The target is the TIFA inhibitor from Latimeria chalumnae.

Target sequence: MEEQVSVLNISLHHPEQERNGVFSEVPAQLQQDLSPIVFGRGADCTVRLQHQQVSRRHLQLEPYLEKGDLHLRFSLKNLSRKSSMTVNGTQLWYLHQVPLSGATRVLLEPGIHMLINLEPGISSKELTCRFHLSQSPLITWLKPEESKD

Starting minibinder sequence: SEEEEKKAVDAILEKLDDDIIKKVKEKSNFSEEEEEEAVRIVKEELRDRIRKAYEKIGNPEELYSKAKDQLLLFVLFRYAKDYIEKKREEEENQ

All structures and binding effects described here are inferred by computation, not observed in an experiment.

The first mutant has phenylalanine in place of the binder's Val75, in helix 4, and is predicted to bind better than the starting design. Valine sits against the target's Leu34, Leu65 and Leu72. The ring keeps these neighbours and also reaches Pro63, so it probably fills this hydrophobic patch more completely. The surroundings adjust too: the binder's Lys52, Lys66 and Asp69 come to touch the target's Lys67, Leu70 and Gln4, respectively, while its Arg49 loses packing against target residues Gly68 to Leu70. This mutant becomes the incumbent, the design on which further changes are made.

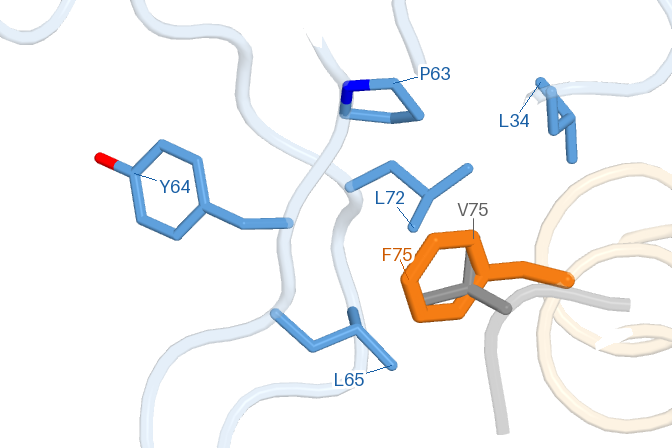
Phenylalanine (orange) in place of the binder's Val75 (gray), with the target's Leu34, Pro63, Tyr64, Leu65 and Leu72 in blue. Throughout, dashed lines are the polar contacts of just the one model drawn; the description keeps to bonds found in a majority of the models.

Next, the binder takes tyrosine in place of Asp69, glutamate in place of Leu72 and glutamine in place of Arg78. Predicted affinity decreases sharply. In the incumbent, Asp69, in the loop before helix 4, touches the target's Gln4. On the helix itself, Leu72 lies against the target's Leu65 and Leu70, and Arg78 hydrogen-bonds to the target backbone at Asp33 and Leu34. The mutant cannot be placed reliably on the target. A carboxylate among leucines is a plausible cause, but the three changes cannot be separated, and none is kept.

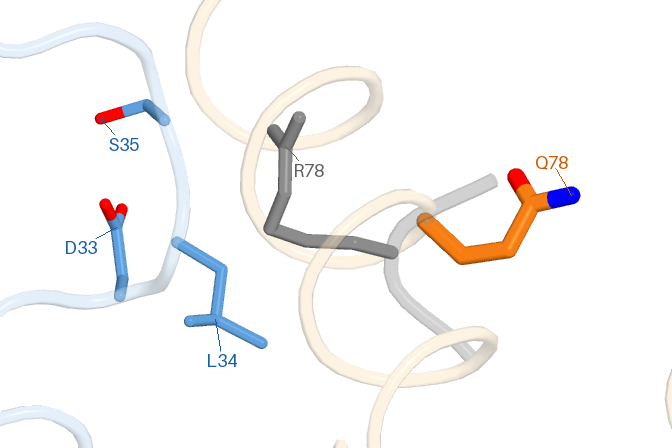
Glutamine in place of the binder's Arg78, superimposed on the incumbent's pose beside the target's Asp33, Leu34 and Ser35.

With methionine in place of Ile50 and leucine in place of Lys52, both in the binder's helix 2, predicted affinity increases. Isoleucine only grazes the target's Leu70, whereas the longer, more flexible methionine settles against it. Lys52 rests on the target's Lys67 and Gly68, which brings like charges close together, and leucine keeps that packing without the charge. Better hydrophobic contact, relief of repulsion or both could explain the gain, and the pair is carried forward.

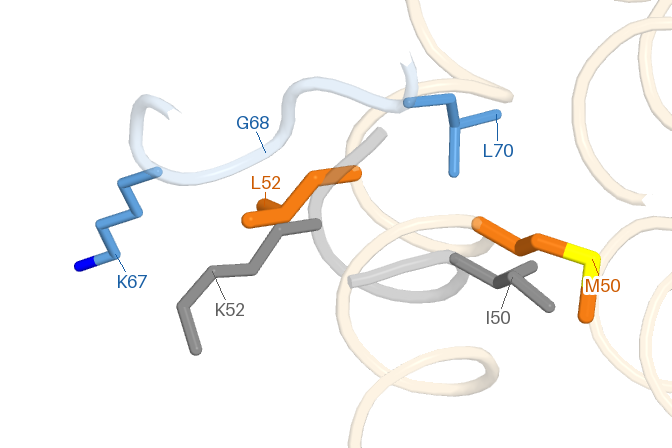
Methionine in place of the binder's Ile50 and leucine in place of its Lys52, with the target's Lys67, Gly68 and Leu70.

Proline in place of the binder's Leu72 gives a mutant that is predicted to bind far worse. The leucine covers the target's Leu65 and Leu70, and with proline no dependable bound arrangement emerges. Proline has less reach and lacks a backbone amide hydrogen, so it may both remove packing and distort the early part of helix 4. The leucine stays.

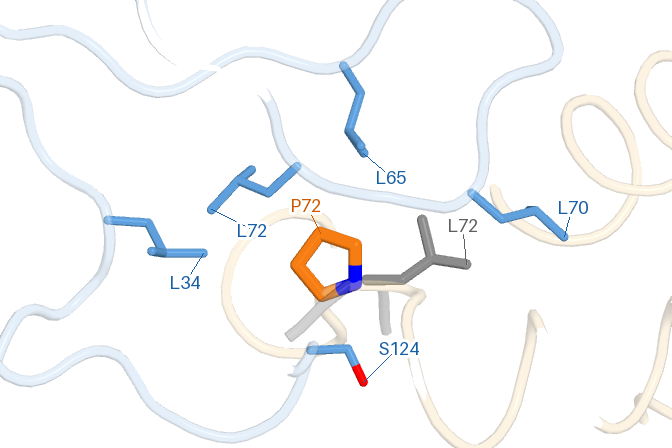
Proline in place of the binder's Leu72, with the target's Leu34, Leu65, Leu70, Leu72 and Ser124.

When helix 2 of the binder carries glutamate in place of Arg49, predicted affinity decreases steeply. Arginine leans on the target's Leu65 and hydrogen-bonds to the backbone of its Glu66, while the mutant's position on the target is uncertain. A glutamate side chain cannot donate to a backbone carbonyl, and it may also be repelled by Glu66 and Asp69 in this target loop. The incumbent stands.

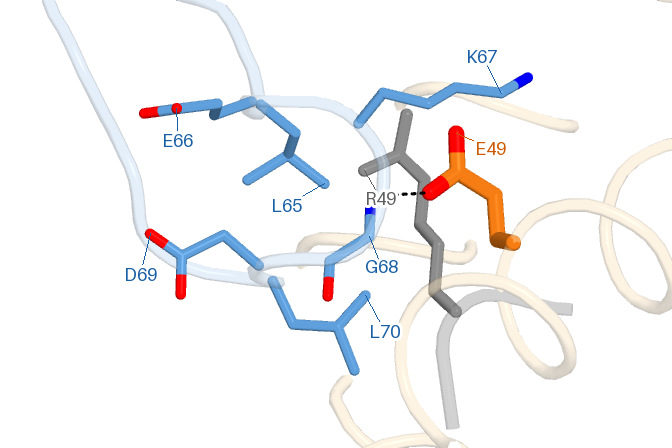
Glutamate in place of the binder's Arg49, beside the target loop from Leu65 to Leu70.

A mutant with tyrosine in place of Leu46, about a turn earlier in the same binder helix, is predicted to bind much worse. The leucine makes only glancing contact with the target's Leu70, and the mutant yields no trustworthy complex, so the contacts do not explain so large a loss. Perhaps the bulkier ring crowds the interface or the binder's own core. Leu46 is retained.

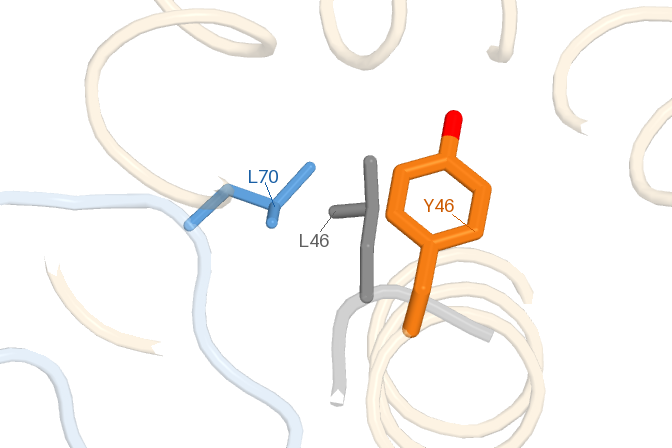
Tyrosine in place of the binder's Leu46, near the target's Leu70.

Putting phenylalanine in place of the binder's Arg49 greatly decreases predicted affinity. A ring could in principle take over arginine's packing on the target's Leu65, but it cannot supply the hydrogen bond to the backbone of Glu66, and no convincing binding mode is found. Together with the glutamate result, this suggests that the position needs a hydrogen-bond donor. The change is dropped.

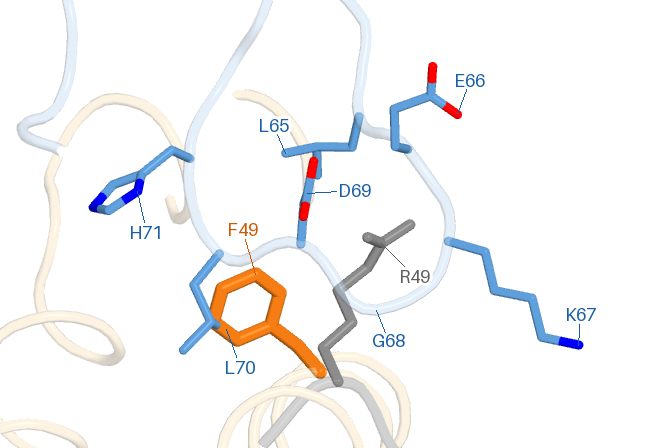
Phenylalanine in place of the binder's Arg49, overlaid on the incumbent's pose with target residues Leu65 to His71.

With asparagine in place of Asp69, in the loop leading into helix 4, the binder is predicted to bind better. Aspartate simply rests against the target's Gln4. Asparagine keeps that contact and adds hydrogen bonds to Gln4 and to the backbone of the target's Leu70. The side chains are nearly the same size, so the gain probably comes from the amide, which can donate hydrogen bonds as well as accept them. Asn69 joins the incumbent.

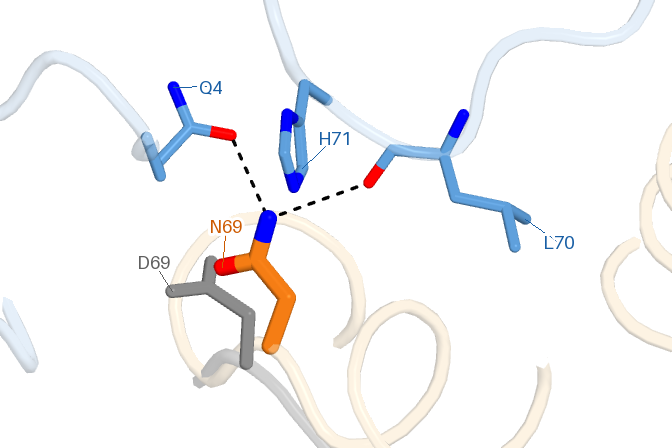
Asparagine in place of the binder's Asp69, with the target's Gln4, Leu70 and His71.

Another mutant has glutamine in place of the binder's Arg49, and its predicted affinity increases. Like arginine, glutamine lies against the target's Leu65 and bonds to the backbone of that loop, though at Gly68 instead of Glu66. A positive charge therefore seems unnecessary. Arginine and glutamine both offer a donor on a flexible arm, which glutamate and phenylalanine lack, and the shorter arm may fit the loop more comfortably. Gln49 is kept.

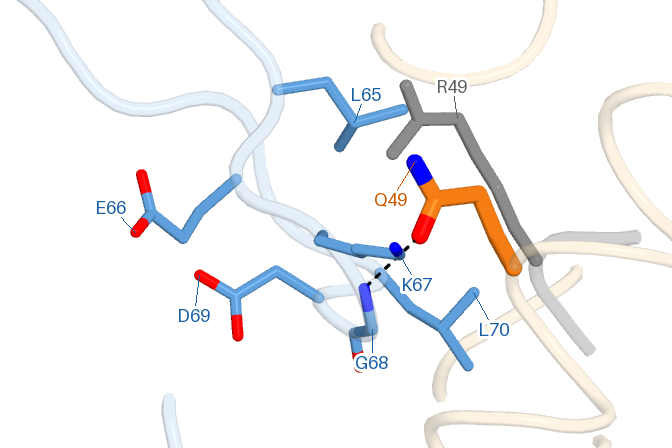
Glutamine in place of the binder's Arg49, alongside target residues Leu65 to Leu70.

Methionine in place of Leu52, leucine in place of Phe74 and valine in place of Phe75 then enter the binder together, and it is predicted to bind far worse. Methionine still meets the target's Lys67 but loses Gly68, and Leu74 keeps the target's Leu34 but loses Asp33. Phe75 by now lies against the target's Pro63, Tyr64, Leu65 and Leu72, whereas valine reaches only Leu34 and Leu72. The binder's Asn69 also loses its packing on the target's Gln4. The first mutant makes valine the leading suspect, although this combination cannot settle the matter. All three changes are discarded.

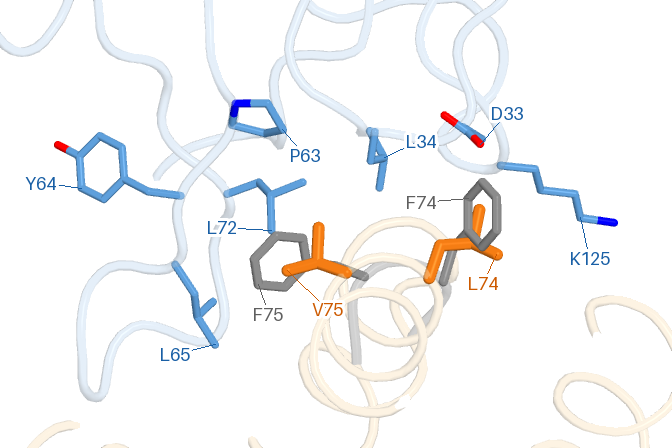
Valine in place of the binder's Phe75 and leucine in place of its Phe74, with target residues including Asp33, Leu34, Pro63, Leu65 and Leu72.

The binder's helix 4 next receives leucine in place of Phe74, arginine in place of Tyr79 and lysine in place of Asp82. Predicted affinity increases. Here Leu74 touches the target's Asp33 and Leu34, just as phenylalanine does. Tyr79 has no persistent target contact in the incumbent, arginine merely brushes the target's Leu65, and neither residue at position 82 has a steady partner. Elsewhere, the binder's Gln49 gains a hydrogen bond to the backbone of the target's Asp69. The local contacts say little about the gain. Added positive charge may suit the acidic residues around this site, but no single change can be credited, and all three pass into the incumbent.

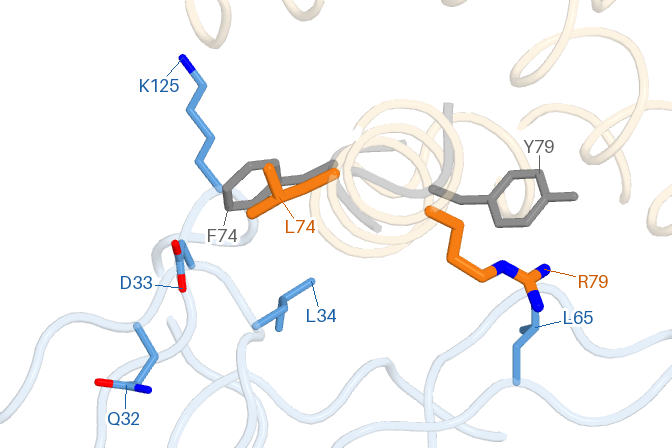
Leucine in place of the binder's Phe74 and arginine in place of its Tyr79, with the target's Gln32, Asp33, Leu34, Leu65 and Lys125.

Proline in place of the binder's Gln70 leaves predicted affinity about the same. Glutamine contacts the target's Lys125, and proline touches Ser124 as well, while the binder's Gln49 loses its hydrogen bond to the target backbone at Gly68. Position 70 is at the start of helix 4, where proline is generally easy to accommodate, which may explain the tolerance. With no clear advantage, the incumbent keeps glutamine.

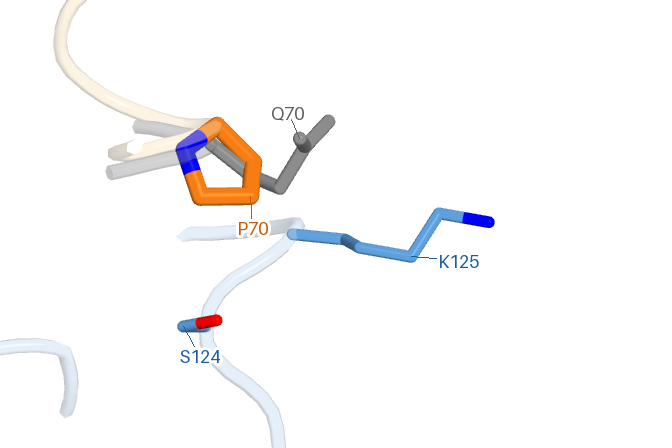
Proline in place of the binder's Gln70, next to the target's Ser124 and Lys125.

Further along that helix, proline in place of Arg78 brings a large decrease in predicted affinity. In the incumbent, this arginine lies along the target's Asp33, Leu34 and Ser35, forming a salt bridge with Asp33 and a hydrogen bond to its backbone. The mutant has no reliably defined position on the target. Proline's side chain can make neither polar interaction, and this deep in a helix it probably also disrupts the backbone. Arg78 remains.

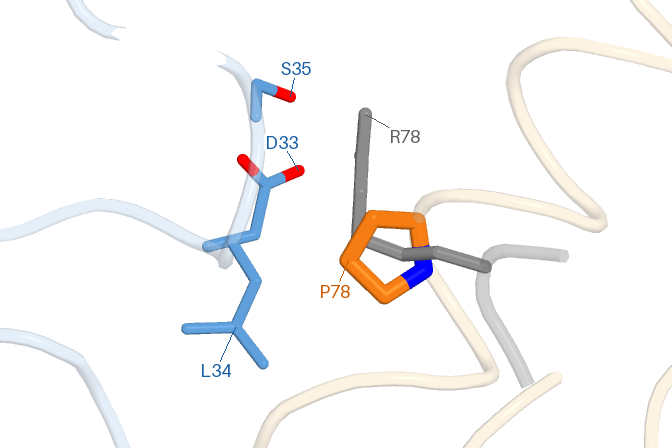
Proline in place of the binder's Arg78, with the target's Asp33, Leu34 and Ser35.

With valine in place of Phe75 as its only change, the binder is predicted to bind much worse. The small side chain touches the target's Leu34 and Leu72 but gives up the ring's contacts with Pro63, Tyr64 and Leu65. The binder's Arg78 also loses its packing and backbone hydrogen bond at the target's Asp33, so the ring may help seat the whole helix. Valine alone could therefore account for the earlier loss in the triple mutant that contains it. Phe75 is retained.

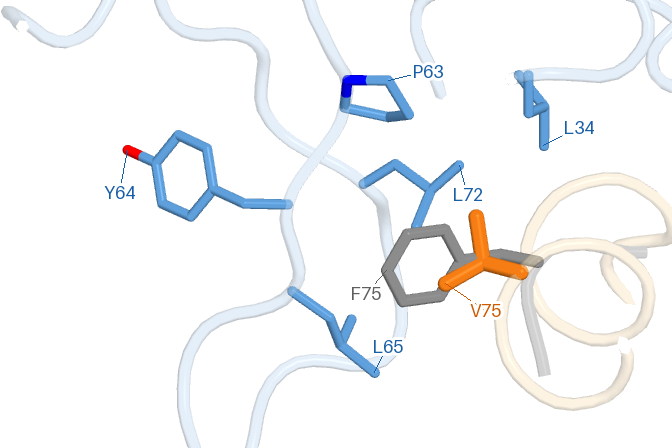
Valine in place of the binder's Phe75, with the target's Leu34, Pro63, Tyr64, Leu65 and Leu72.

A binder mutant combining leucine in place of Ala53, valine in place of Leu71 and glutamine in place of Leu72 is predicted to bind far worse. Ala53, in helix 2, sits against the target's Leu70, perhaps with little room to spare. Leu71 nestles among the target's Gln4, Ser6, Leu34, Lys125 and Glu126, with a main-chain hydrogen bond to Ser124, and the binder's Leu72 covers the target's Leu65 and Leu70. The mutant's complex is too uncertain to interpret. Crowding at position 53, shorter reach at 71 and a polar group at 72 could each contribute, and the incumbent is left as it is.

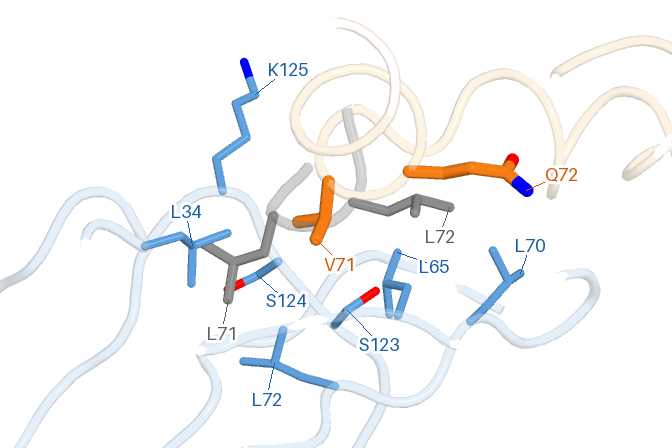
Valine in place of the binder's Leu71 and glutamine in place of its Leu72, with target residues including Leu34, Leu65, Leu70, Ser124 and Lys125.

The best design overall is this incumbent, which differs from the start by Gln49, Met50, Leu52, Asn69, Leu74, Phe75, Arg79 and Lys82. It is predicted to bind far better than the starting design, and its interface is modelled with confidence.

Final minibinder sequence: SEEEEKKAVDAILEKLDDDIIKKVKEKSNFSEEEEEEAVRIVKEELRDQMRLAYEKIGNPEELYSKAKNQLLLLFLFRRAKKYIEKKREEEENQ

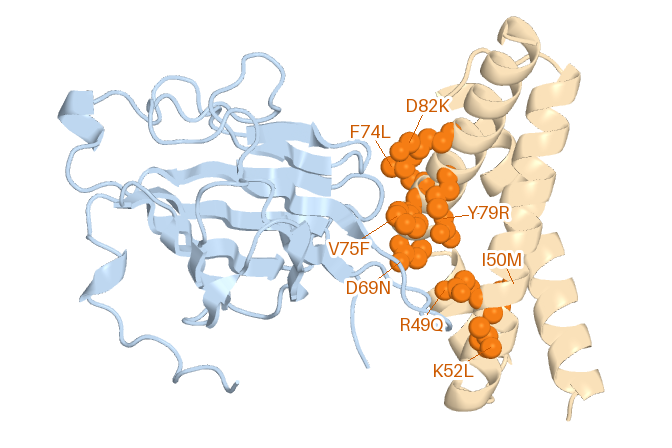
The whole final complex, with the target in pale blue, the binder in pale orange and the side chains that differ from the start as orange spheres.

Against this target, the predictions favor a hydrophobic centre supplied by the binder's helix 4. The clearest preference is for a large ring at position 75, against the target's Pro63, Tyr64, Leu65 and Leu72. Binder leucines at 71 and 72 pack beside it, and position 74 accepts leucine or phenylalanine. From helix 2, nonpolar side chains cover the target loop from Lys67 to Leu70, with Met50 and Leu52 favored as a pair and Ala53 alongside them.

Around that centre, the predictions favor hydrogen-bond donors that reach the target's backbone: glutamine at binder position 49, asparagine at 69, and arginine at 78, which also pairs with the target's Asp33. Positive residues at 79 and 82 are compatible, though their own contribution is unresolved. The predictions disfavor shrinking position 75 to valine, an acidic or aromatic side chain at 49, tyrosine at 46, and proline at 72 or 78, although proline is tolerated at 70, where the helix begins.